The target is 5-formyltetrahydrofolate cyclo-ligase from Thalassospira xiamenensis.

Target sequence: MADNEHQFASPPCFMHEIDPAYFGTVHVQTQQEIDVARWRNAERERLIGLCKSLPRQHQREASRSICLSINLVIGEIQKGPVGFFWPIDGQVNLISLMEEMSLESLEVALPKKRPNQAEVCFYRWNIGDSLFVGEEGAPVYCEGDQVFPQIVLVPITAFDNDRFFLEGKEKVYNKYLRNIDQKPYVIGVGYNFQNIKTIYPQYDDIQLDLVVTESGPVAWE

Starting minibinder sequence: SLTNPEKLDRLDATARQVPPGAFADFPARTVRFLRGEAAAATTPEQARNVDRQIRDAFELLDLQAR

Co-folded model of the target and the binder:
């Protein structure tokens, strides 16, 4: 991140001082927002390092425990298509769960970013369908019809005690969830060590409905 | 062989001995949910599904105890 936002001798932007309605046109980063972003980047790097250093046996056992918990949790949640965001940066891998759900005739869906769109759309996936892995491990292409998941599983880099989360720098989950009309039930998936006290939530952060770790769901109400 | 309600009595007993993780009272909640599912099951397929969920819950508790 460039530090040039701190280089101005005068107020860096006049826009937020001009009109209270300004919040609807251009957002100017405050110093607090800049400091939080810098801190979040450091936390991402630290936690990504921990994820990538996990022993393989720990990863397998944690993934199995998480998959078992999700299967039980989804049984209590209203049935519908389940969307799987792809893991990046050593995040928990749920591919086997996706395959198990498809084999059990549950409707599963994968995200695809379309050209000239900021948000992803979800497309039905069935076991045996072609799957291509794009940049950062995200699927590039799915062959199925577009669907709107009732439940989405988001592998995360960090979550806090109020179920706010850190994701990759592209904010793929945030962009999707902020722009969809009918919001799904959002389940964050991670390791216990990814629980931090706070991400310092900002005005545009989204709260997960549930977090599932190798210890099960967090504070499920 | 055990019925699903009998399996759930055993699951409940096991869940009480394995402390929940740092998060939520999920074992007790799961037992309550599965008892409802077992009571509502009217087809063999529904009963097999409950049995599978009970087995998954036992495996989960075993992994948590490690």
């Amino acid at each position: 991140m460039a530090d040039n936002e701190h280089q101005f001798a005068s107020p860096p932007c006049f826009m937020h001082e001009i009109d209270p309605a300004y919040f609807g046109t251009v957002h100017v980063q405050t110093q607090q927002e800049i400091d939080v972003a810098r801190w979040r980047n450091a936390e991402r790097e630290r936690l990504i390092g921990l994820c990538k250093s996990l022993p393989r046996q720990h990863q397998r056992e944690a993934s199995r425990s998480i998959c078992l918990s999700i299967n039980l949790v989804i049984g209590e949640i209203q049935k519908g298509p389940v969307g799987f965001f792809w893991p990046i940066d050593g995040q928990v891998n749920l591919i086997s769960l996706m395959e198990e759900m498809s084999l059990e005739s549950l409707e599963v869906a994968l995200p695809k970013k379309r050209p000239n769109q900021a948000e992803v759309c979800f497309y039905r996936w069935n076991i045996g369908d072609s799957l291509f892995v794009g940049e950062e491990g995200a699927p590039v292409y799915c062959e199925g019809d577009q669907v709107f998941p009732q439940i989405v599983l988001v592998p995360i880099t960090a979550f806090d005690n109020d179920r706010f989360f850190l994701e990759g720098k592209e904010k793929v989950y945030n962009k999707y969830l902020r722009n969809i009309d009918q919001k799904p039930y959002v389940i964050g998936v991670g390791y216990n060590f990814q629980n931090i006290k706070t991400i310092y939530p900002q005005y545009d952060d989204i709260q997960l409905d549930l977090v599932v770790t190798e210890s099960g769901p967090v504070a499920w109400e | 062989s055990l019925t699903n309600p009998e399996k759930l009595d055993r699951l409940d007993a096991t869940a009480r001995q394995v402390p929940p993780g740092a998060f939520a009272d999920f074992p007790a909640r799961t037992v309550r949910f599965l008892r409802g599912e077992a009571a509502a099951a009217t087809t063999p397929e529904q009963a097999r599904n409950v049995d599978r969920q009970i087995r998954d819950a036992f495996e989960l508790l075993d992994l948590q105890a490690r």

Every structure and binding effect described here is predicted by computation, not measured.

The first variant is F23I/Q53I. In the starting design, which is the initial reference, binder Phe23 in helix 2 rests against target Ser215, and binder Gln53 in helix 3 against target Leu72. The variant is predicted to bind much more weakly. It cannot be placed reliably on the target, so its contacts are unknown and neither isoleucine can be singled out.

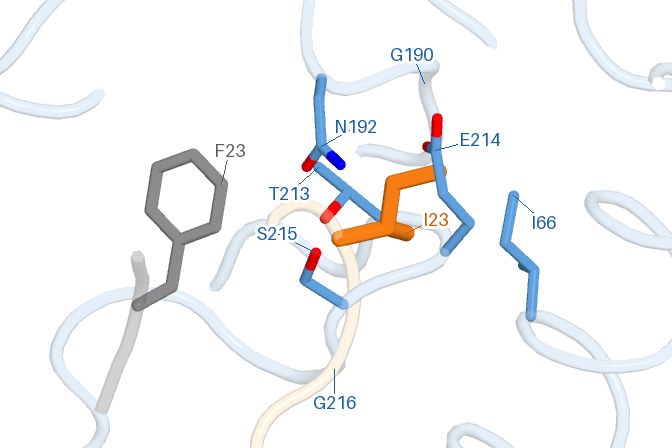
F23I laid onto the reference pose near target Glu214, Ser215 and Gly216, with the old side chain in gray, the new one in orange and target residues in blue. These views use one predicted model apiece and draw its polar contacts as dashes; the text goes by what most predictions agree on, which may be fewer bonds.

R66A replaces the binder's C-terminal arginine, which forms a salt bridge with target Glu61. This variant is a poorer predicted binder. Its position on the target is uncertain, but alanine cannot pair with a carboxylate, so the loss of that charge pair is a plausible cause.

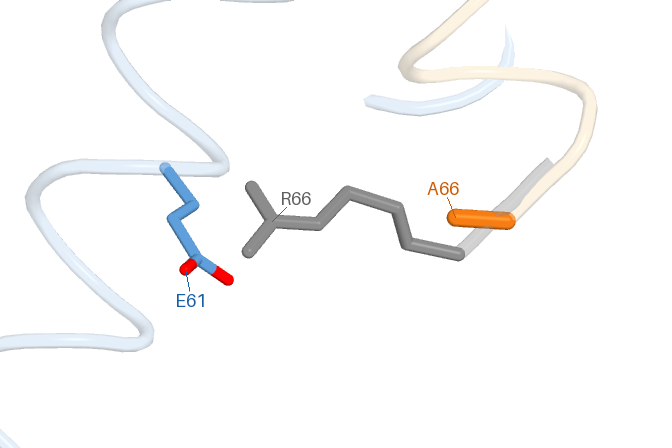
R66A beside target Glu61.

F26Y/F33Y adds a hydroxyl to two rings in binder helix 2. Phe26 lies among target Ser69, Leu72, Val73, Pro217 and Trp220, while Phe33 covers target Gly75 and Glu76. The variant is predicted to bind worse, and no dependable complex emerges. A hydroxyl may be hard to accommodate in the largely nonpolar surroundings of position 26, although either edit could be responsible.

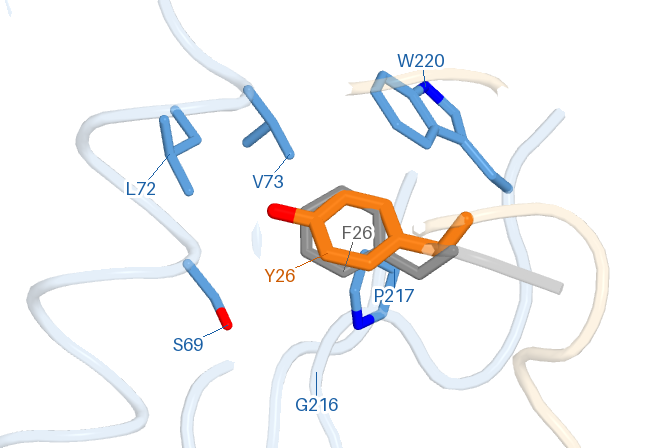
F26Y among target Ser69, Leu72, Val73, Pro217 and Trp220.

F23P/E59I changes binder Phe23, which touches target Ser215, and binder Glu59, which lies against target Arg64 and Leu68 and forms a salt bridge with the arginine. The result is a much poorer predicted binder, with no well-defined placement. Proline may distort helix 2 and isoleucine gives up the charge pair, but these effects cannot be separated.

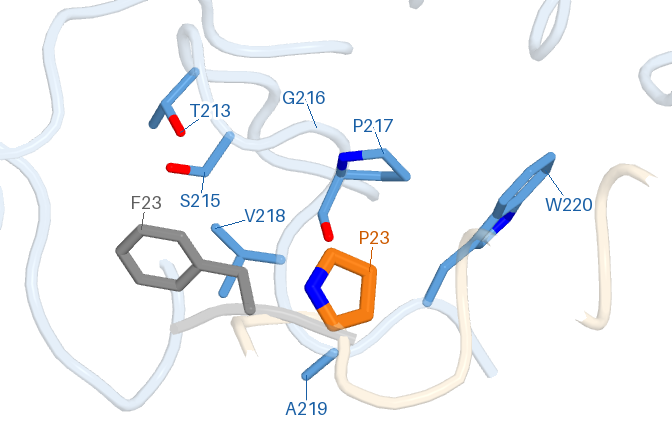
F23P laid onto the reference pose, near target Ser215, Gly216 and Pro217.

L34F enlarges a leucine in binder helix 2 that has no consistent contact with the target. The variant is predicted to bind far more weakly, and its binding mode is unresolved. Interface contacts offer no explanation; the ring might disturb the binder's own packing.

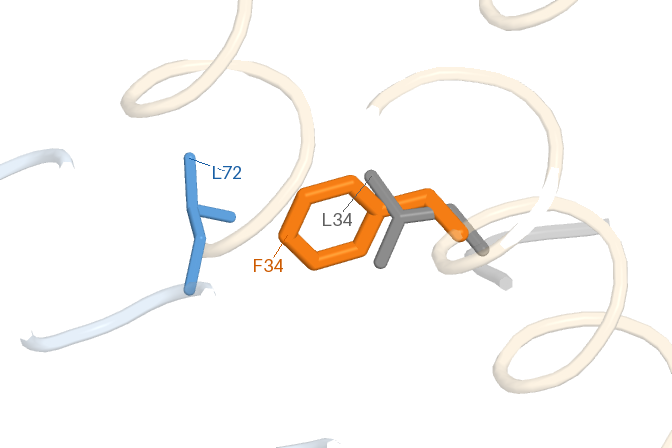
L34F laid onto the reference pose, with target Leu72.

L63I swaps isomers in binder helix 3, where Leu63 sits against target Arg64 and Ser65. It is predicted to bind worse. Ile63 only grazes target Arg64, Ser65 and Leu68, and the salt bridge from binder Arg66 to target Glu61 disappears. Isoleucine branches closer to the backbone and probably lacks leucine's reach across this gap.

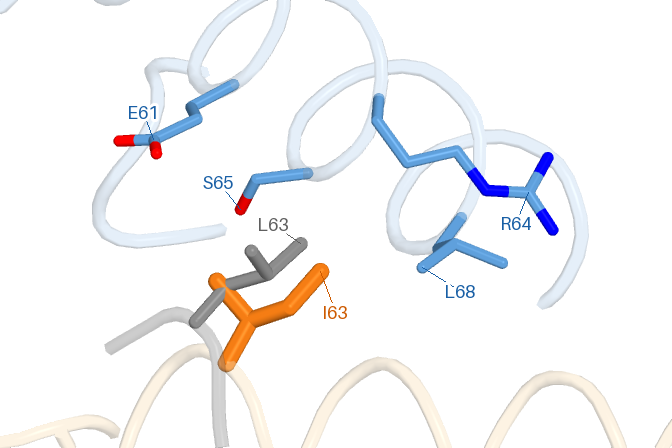
L63I with target Glu61, Arg64, Ser65 and Leu68.

F23S puts a small polar residue in place of the binder ring that leans on target Ser215. This variant is predicted to bind much more tightly and becomes the reference. Ser23 hydrogen-bonds to the backbone of target Ser215, Gly216 and Pro217 and fits closely against the latter two. This loop presents backbone polar groups, which a short hydroxyl side chain can probably approach and satisfy as phenylalanine cannot.

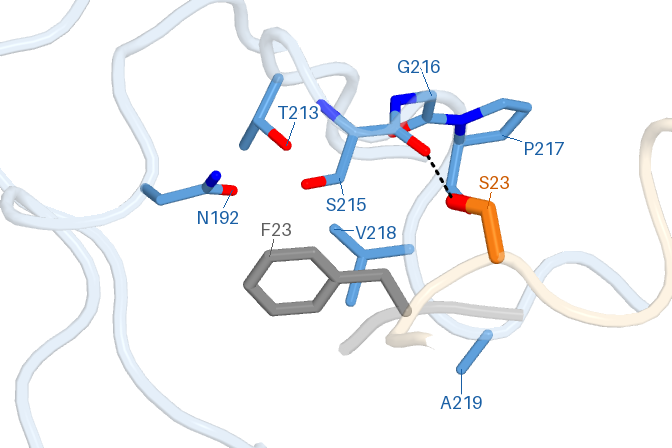
F23S beside target Ser215, Gly216 and Pro217.

A22P alters the preceding binder residue, an alanine that brushes target Pro217 and Ala219. The variant is a better predicted binder, and the new reference carries both A22P and F23S. Pro22 makes a main-chain hydrogen bond with target Ala219, while binder Ser23 loses its close packing with target Pro217. Proline has no amide hydrogen, so the bond must use its carbonyl; the ring may help by restraining the start of helix 2.

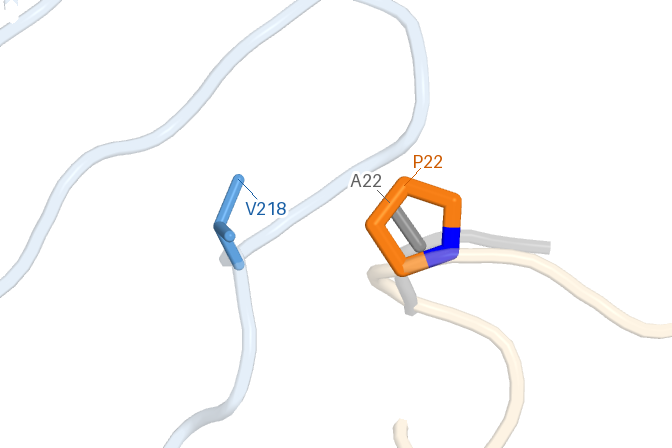
A22P near target Val218.

S23D introduces a charge where binder Ser23 hydrogen-bonds to the backbone of target Ser215, Gly216 and Pro217. It is predicted to bind much worse. Asp23 touches target Pro217 and Ala219 but keeps none of those bonds. Binder Pro22 trades its bond to target Ala219 for contact with Ser215, binder Phe26 parts from target Ser69 and Trp220, and binder Leu60 gains target Ser69. A carboxylate cannot donate hydrogen bonds to backbone carbonyls, which likely unsettles this end of the interface.

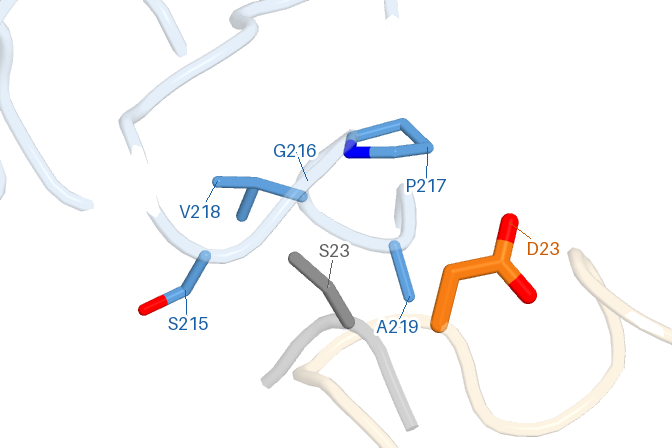
S23D beside the target loop from Ser215 to Ala219.

D56N removes the charge of binder Asp56, which lies against target Leu68 from helix 3. The variant is a far poorer predicted binder. Asn56 still touches target Leu68, and binder Arg29 gains a hydrogen bond to the backbone of target Glu221, so the contacts do not account for the drop. Attraction between the aspartate and nearby target Arg64 might matter, though no salt bridge is seen.

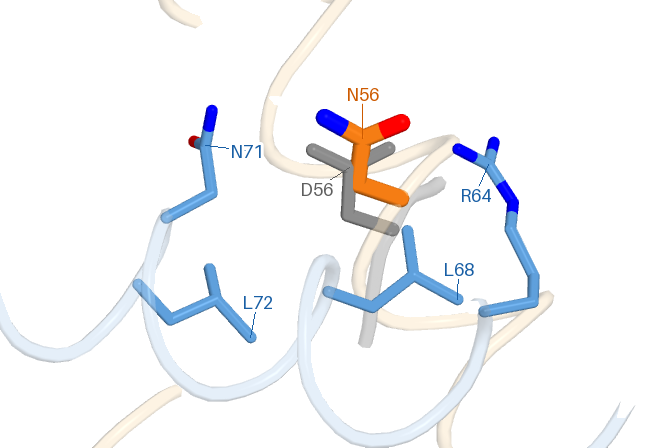
D56N with target Arg64, Leu68, Asn71 and Leu72.

L8V/D56N combines a smaller side chain at binder Leu8, which is in helix 1 and does not engage the target, with the same edit to the aspartate touching target Leu68. This variant is predicted to bind much more weakly and yields no trustworthy arrangement. D56N alone has a large effect, so the role of Val8 is unclear.

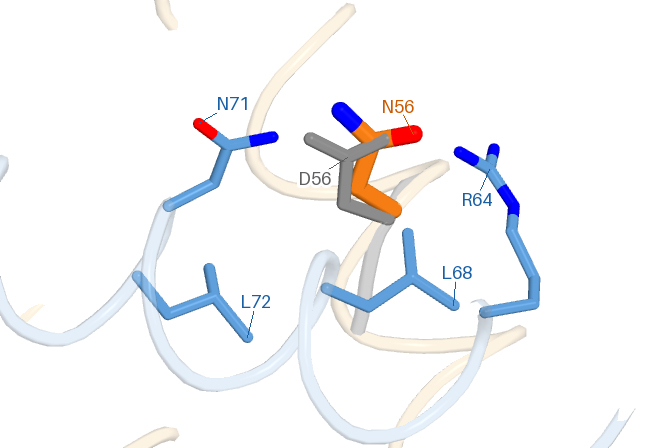
D56N from L8V/D56N laid onto the reference pose, near target Arg64, Leu68 and Leu72.

N49S shortens an asparagine in binder helix 3 that makes no lasting target contact. It is predicted to bind worse. Ser49 also stays clear of the target, yet the main-chain bond between binder Pro22 and target Ala219 is lost. Any effect is presumably indirect.

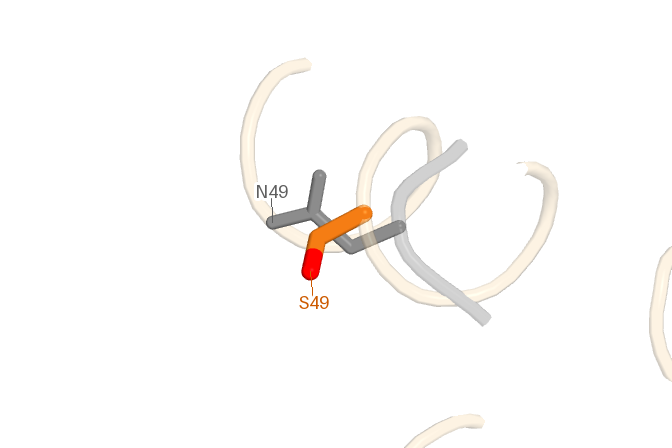
N49S, with no target residue close enough to be drawn.

A24G/P27M changes two residues of binder helix 2, neither in regular contact with the target. The variant is predicted to bind more tightly, and both edits join the reference. Gly24 and Met27 add no contacts; binder Pro22 even loses its bond to target Ala219, and binder Ser23 releases target Gly216. The contacts therefore leave the gain unexplained. Removing a proline from within the helix may improve its geometry, but neither edit is tested alone.

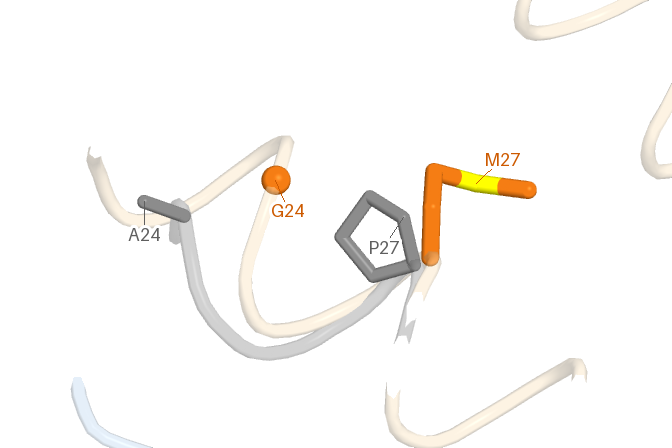
P27M and A24G, with no target residue close enough to be drawn.

V50T/D56N edits binder Val50, which is off the interface, and binder Asp56, which now touches both Leu68 and Leu72 of the target. The variant is predicted to bind about as well as the reference, which is retained. Thr50 stays off the interface and Asn56 keeps both leucine contacts. Binder Arg52 and Gln53 gain hydrogen bonds to target Asn71, and binder Ala57 meets target Leu72, but binder Arg66 loses its salt bridge to target Glu61. These changes may offset one another, and they suggest that the cost of D56N depends on context.

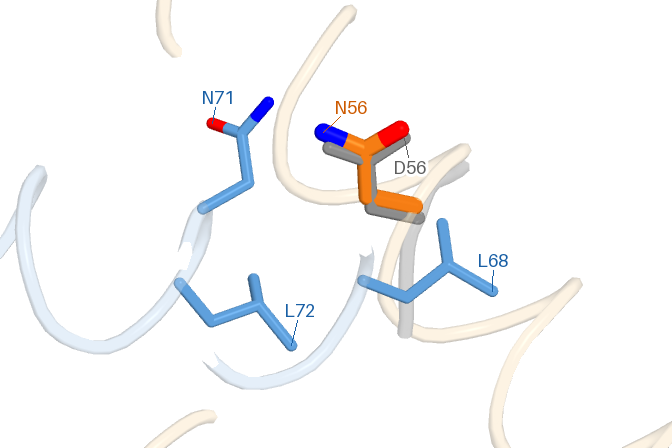
D56N from V50T/D56N, with target Leu68, Asn71 and Leu72.

R29N replaces an arginine in binder helix 2 that lies along target Trp220 and forms a salt bridge with target Glu76. The variant is a poorer predicted binder. It docks differently, with Asn29 touching target Pro217 and hydrogen-bonding to the backbone of target Ser215. Asparagine lacks arginine's length and charge, both of which probably help hold the original orientation.

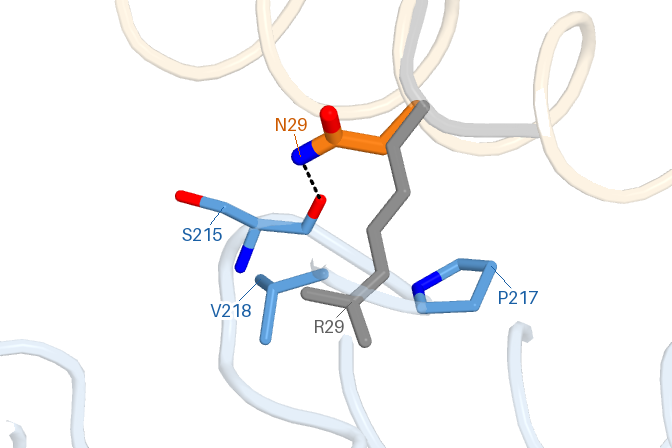
R29N with the reference binder laid onto the new pose, near target Ser215, Pro217 and Val218.

T14V/D56N changes binder Thr14, a helix 1 residue without a persistent target contact, along with the aspartate lying against target Leu68 and Leu72. It is predicted to bind more weakly. Val14 does not engage the target, and Asn56 retains only Leu68. Binder Gln53 gains a bond to the backbone of target Asn71 and binder Ala57 reaches target Leu72, apparently without compensating. The share of each edit is unknown.

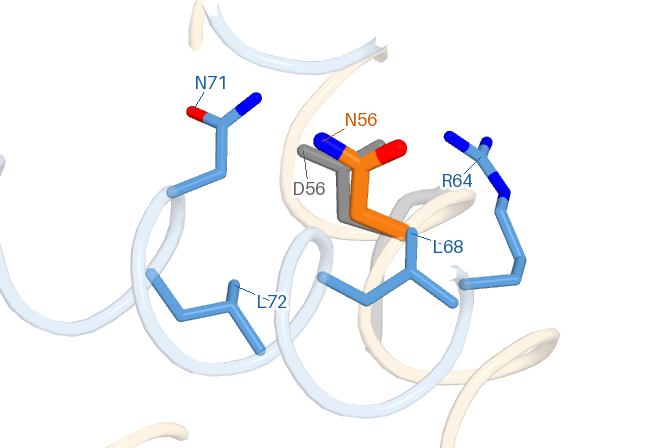
D56N from T14V/D56N, with target Arg64, Leu68, Asn71 and Leu72.

A47R/D56N places a positive charge at binder Ala47, a helix 3 residue off the interface, and again neutralizes the aspartate next to target Leu68 and Leu72. This variant is predicted to bind far worse. The binder shifts, and neither Arg47 nor Asn56 maintains a target contact. Both edits make the helix more positive, which may disfavor its original placement, but neither is isolated in this reference.

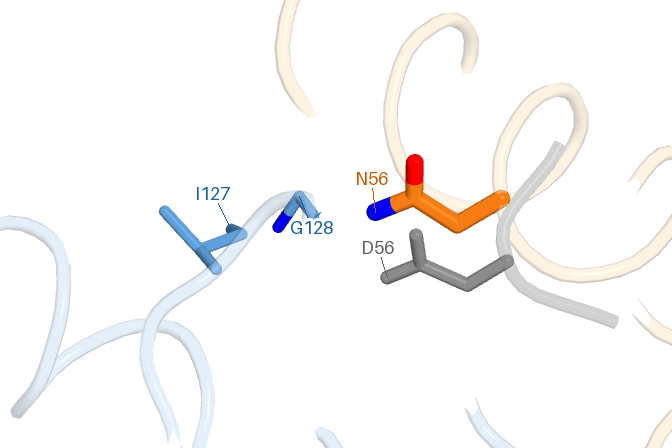
D56N from A47R/D56N with the reference binder laid onto the new pose, near target Ile127 and Gly128.

The best design overall is A22P/F23S/A24G/P27M, which is predicted to bind much more tightly than the starting design and has a confidently modelled interface.

Final sequence: SLTNPEKLDRLDATARQVPPGPSGDFMARTVRFLRGEAAAATTPEQARNVDRQIRDAFELLDLQAR

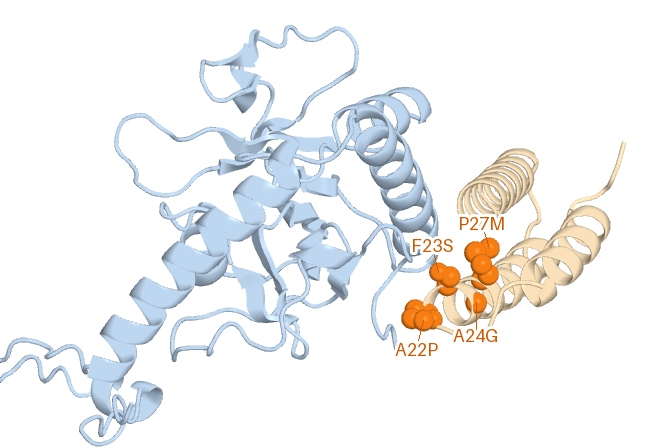
The final complex, with the target in pale blue, the binder in pale orange and side chains that differ from the start as orange spheres.

The predictions favor a nonpolar core around target Leu68, Leu72, Val73, Pro217 and Trp220, covered by binder Phe26, Thr30, Gln53, Asp56 and Leu60 and flanked by Phe33 and Leu63. They favor long charged side chains at its edges: binder Arg29 for target Glu76, binder Glu59 for target Arg64 and binder Arg66 for target Glu61. Of these, positions 29 and 66 are supported by single edits.

At binder position 23, they favor a small hydrogen-bond donor facing the backbone of target Ser215, with serine far ahead of phenylalanine or aspartate. Proline at 22 and the Gly24/Met27 pair also improve predicted binding, although none holds a steady target contact in the final model.

The predictions argue against isoleucine at binder position 63, phenylalanine at 34, serine at 49 and tyrosines at 26 and 33 together. Aspartate is the safer choice at 56, where asparagine lowers predicted binding in every variant but one and improves it in none.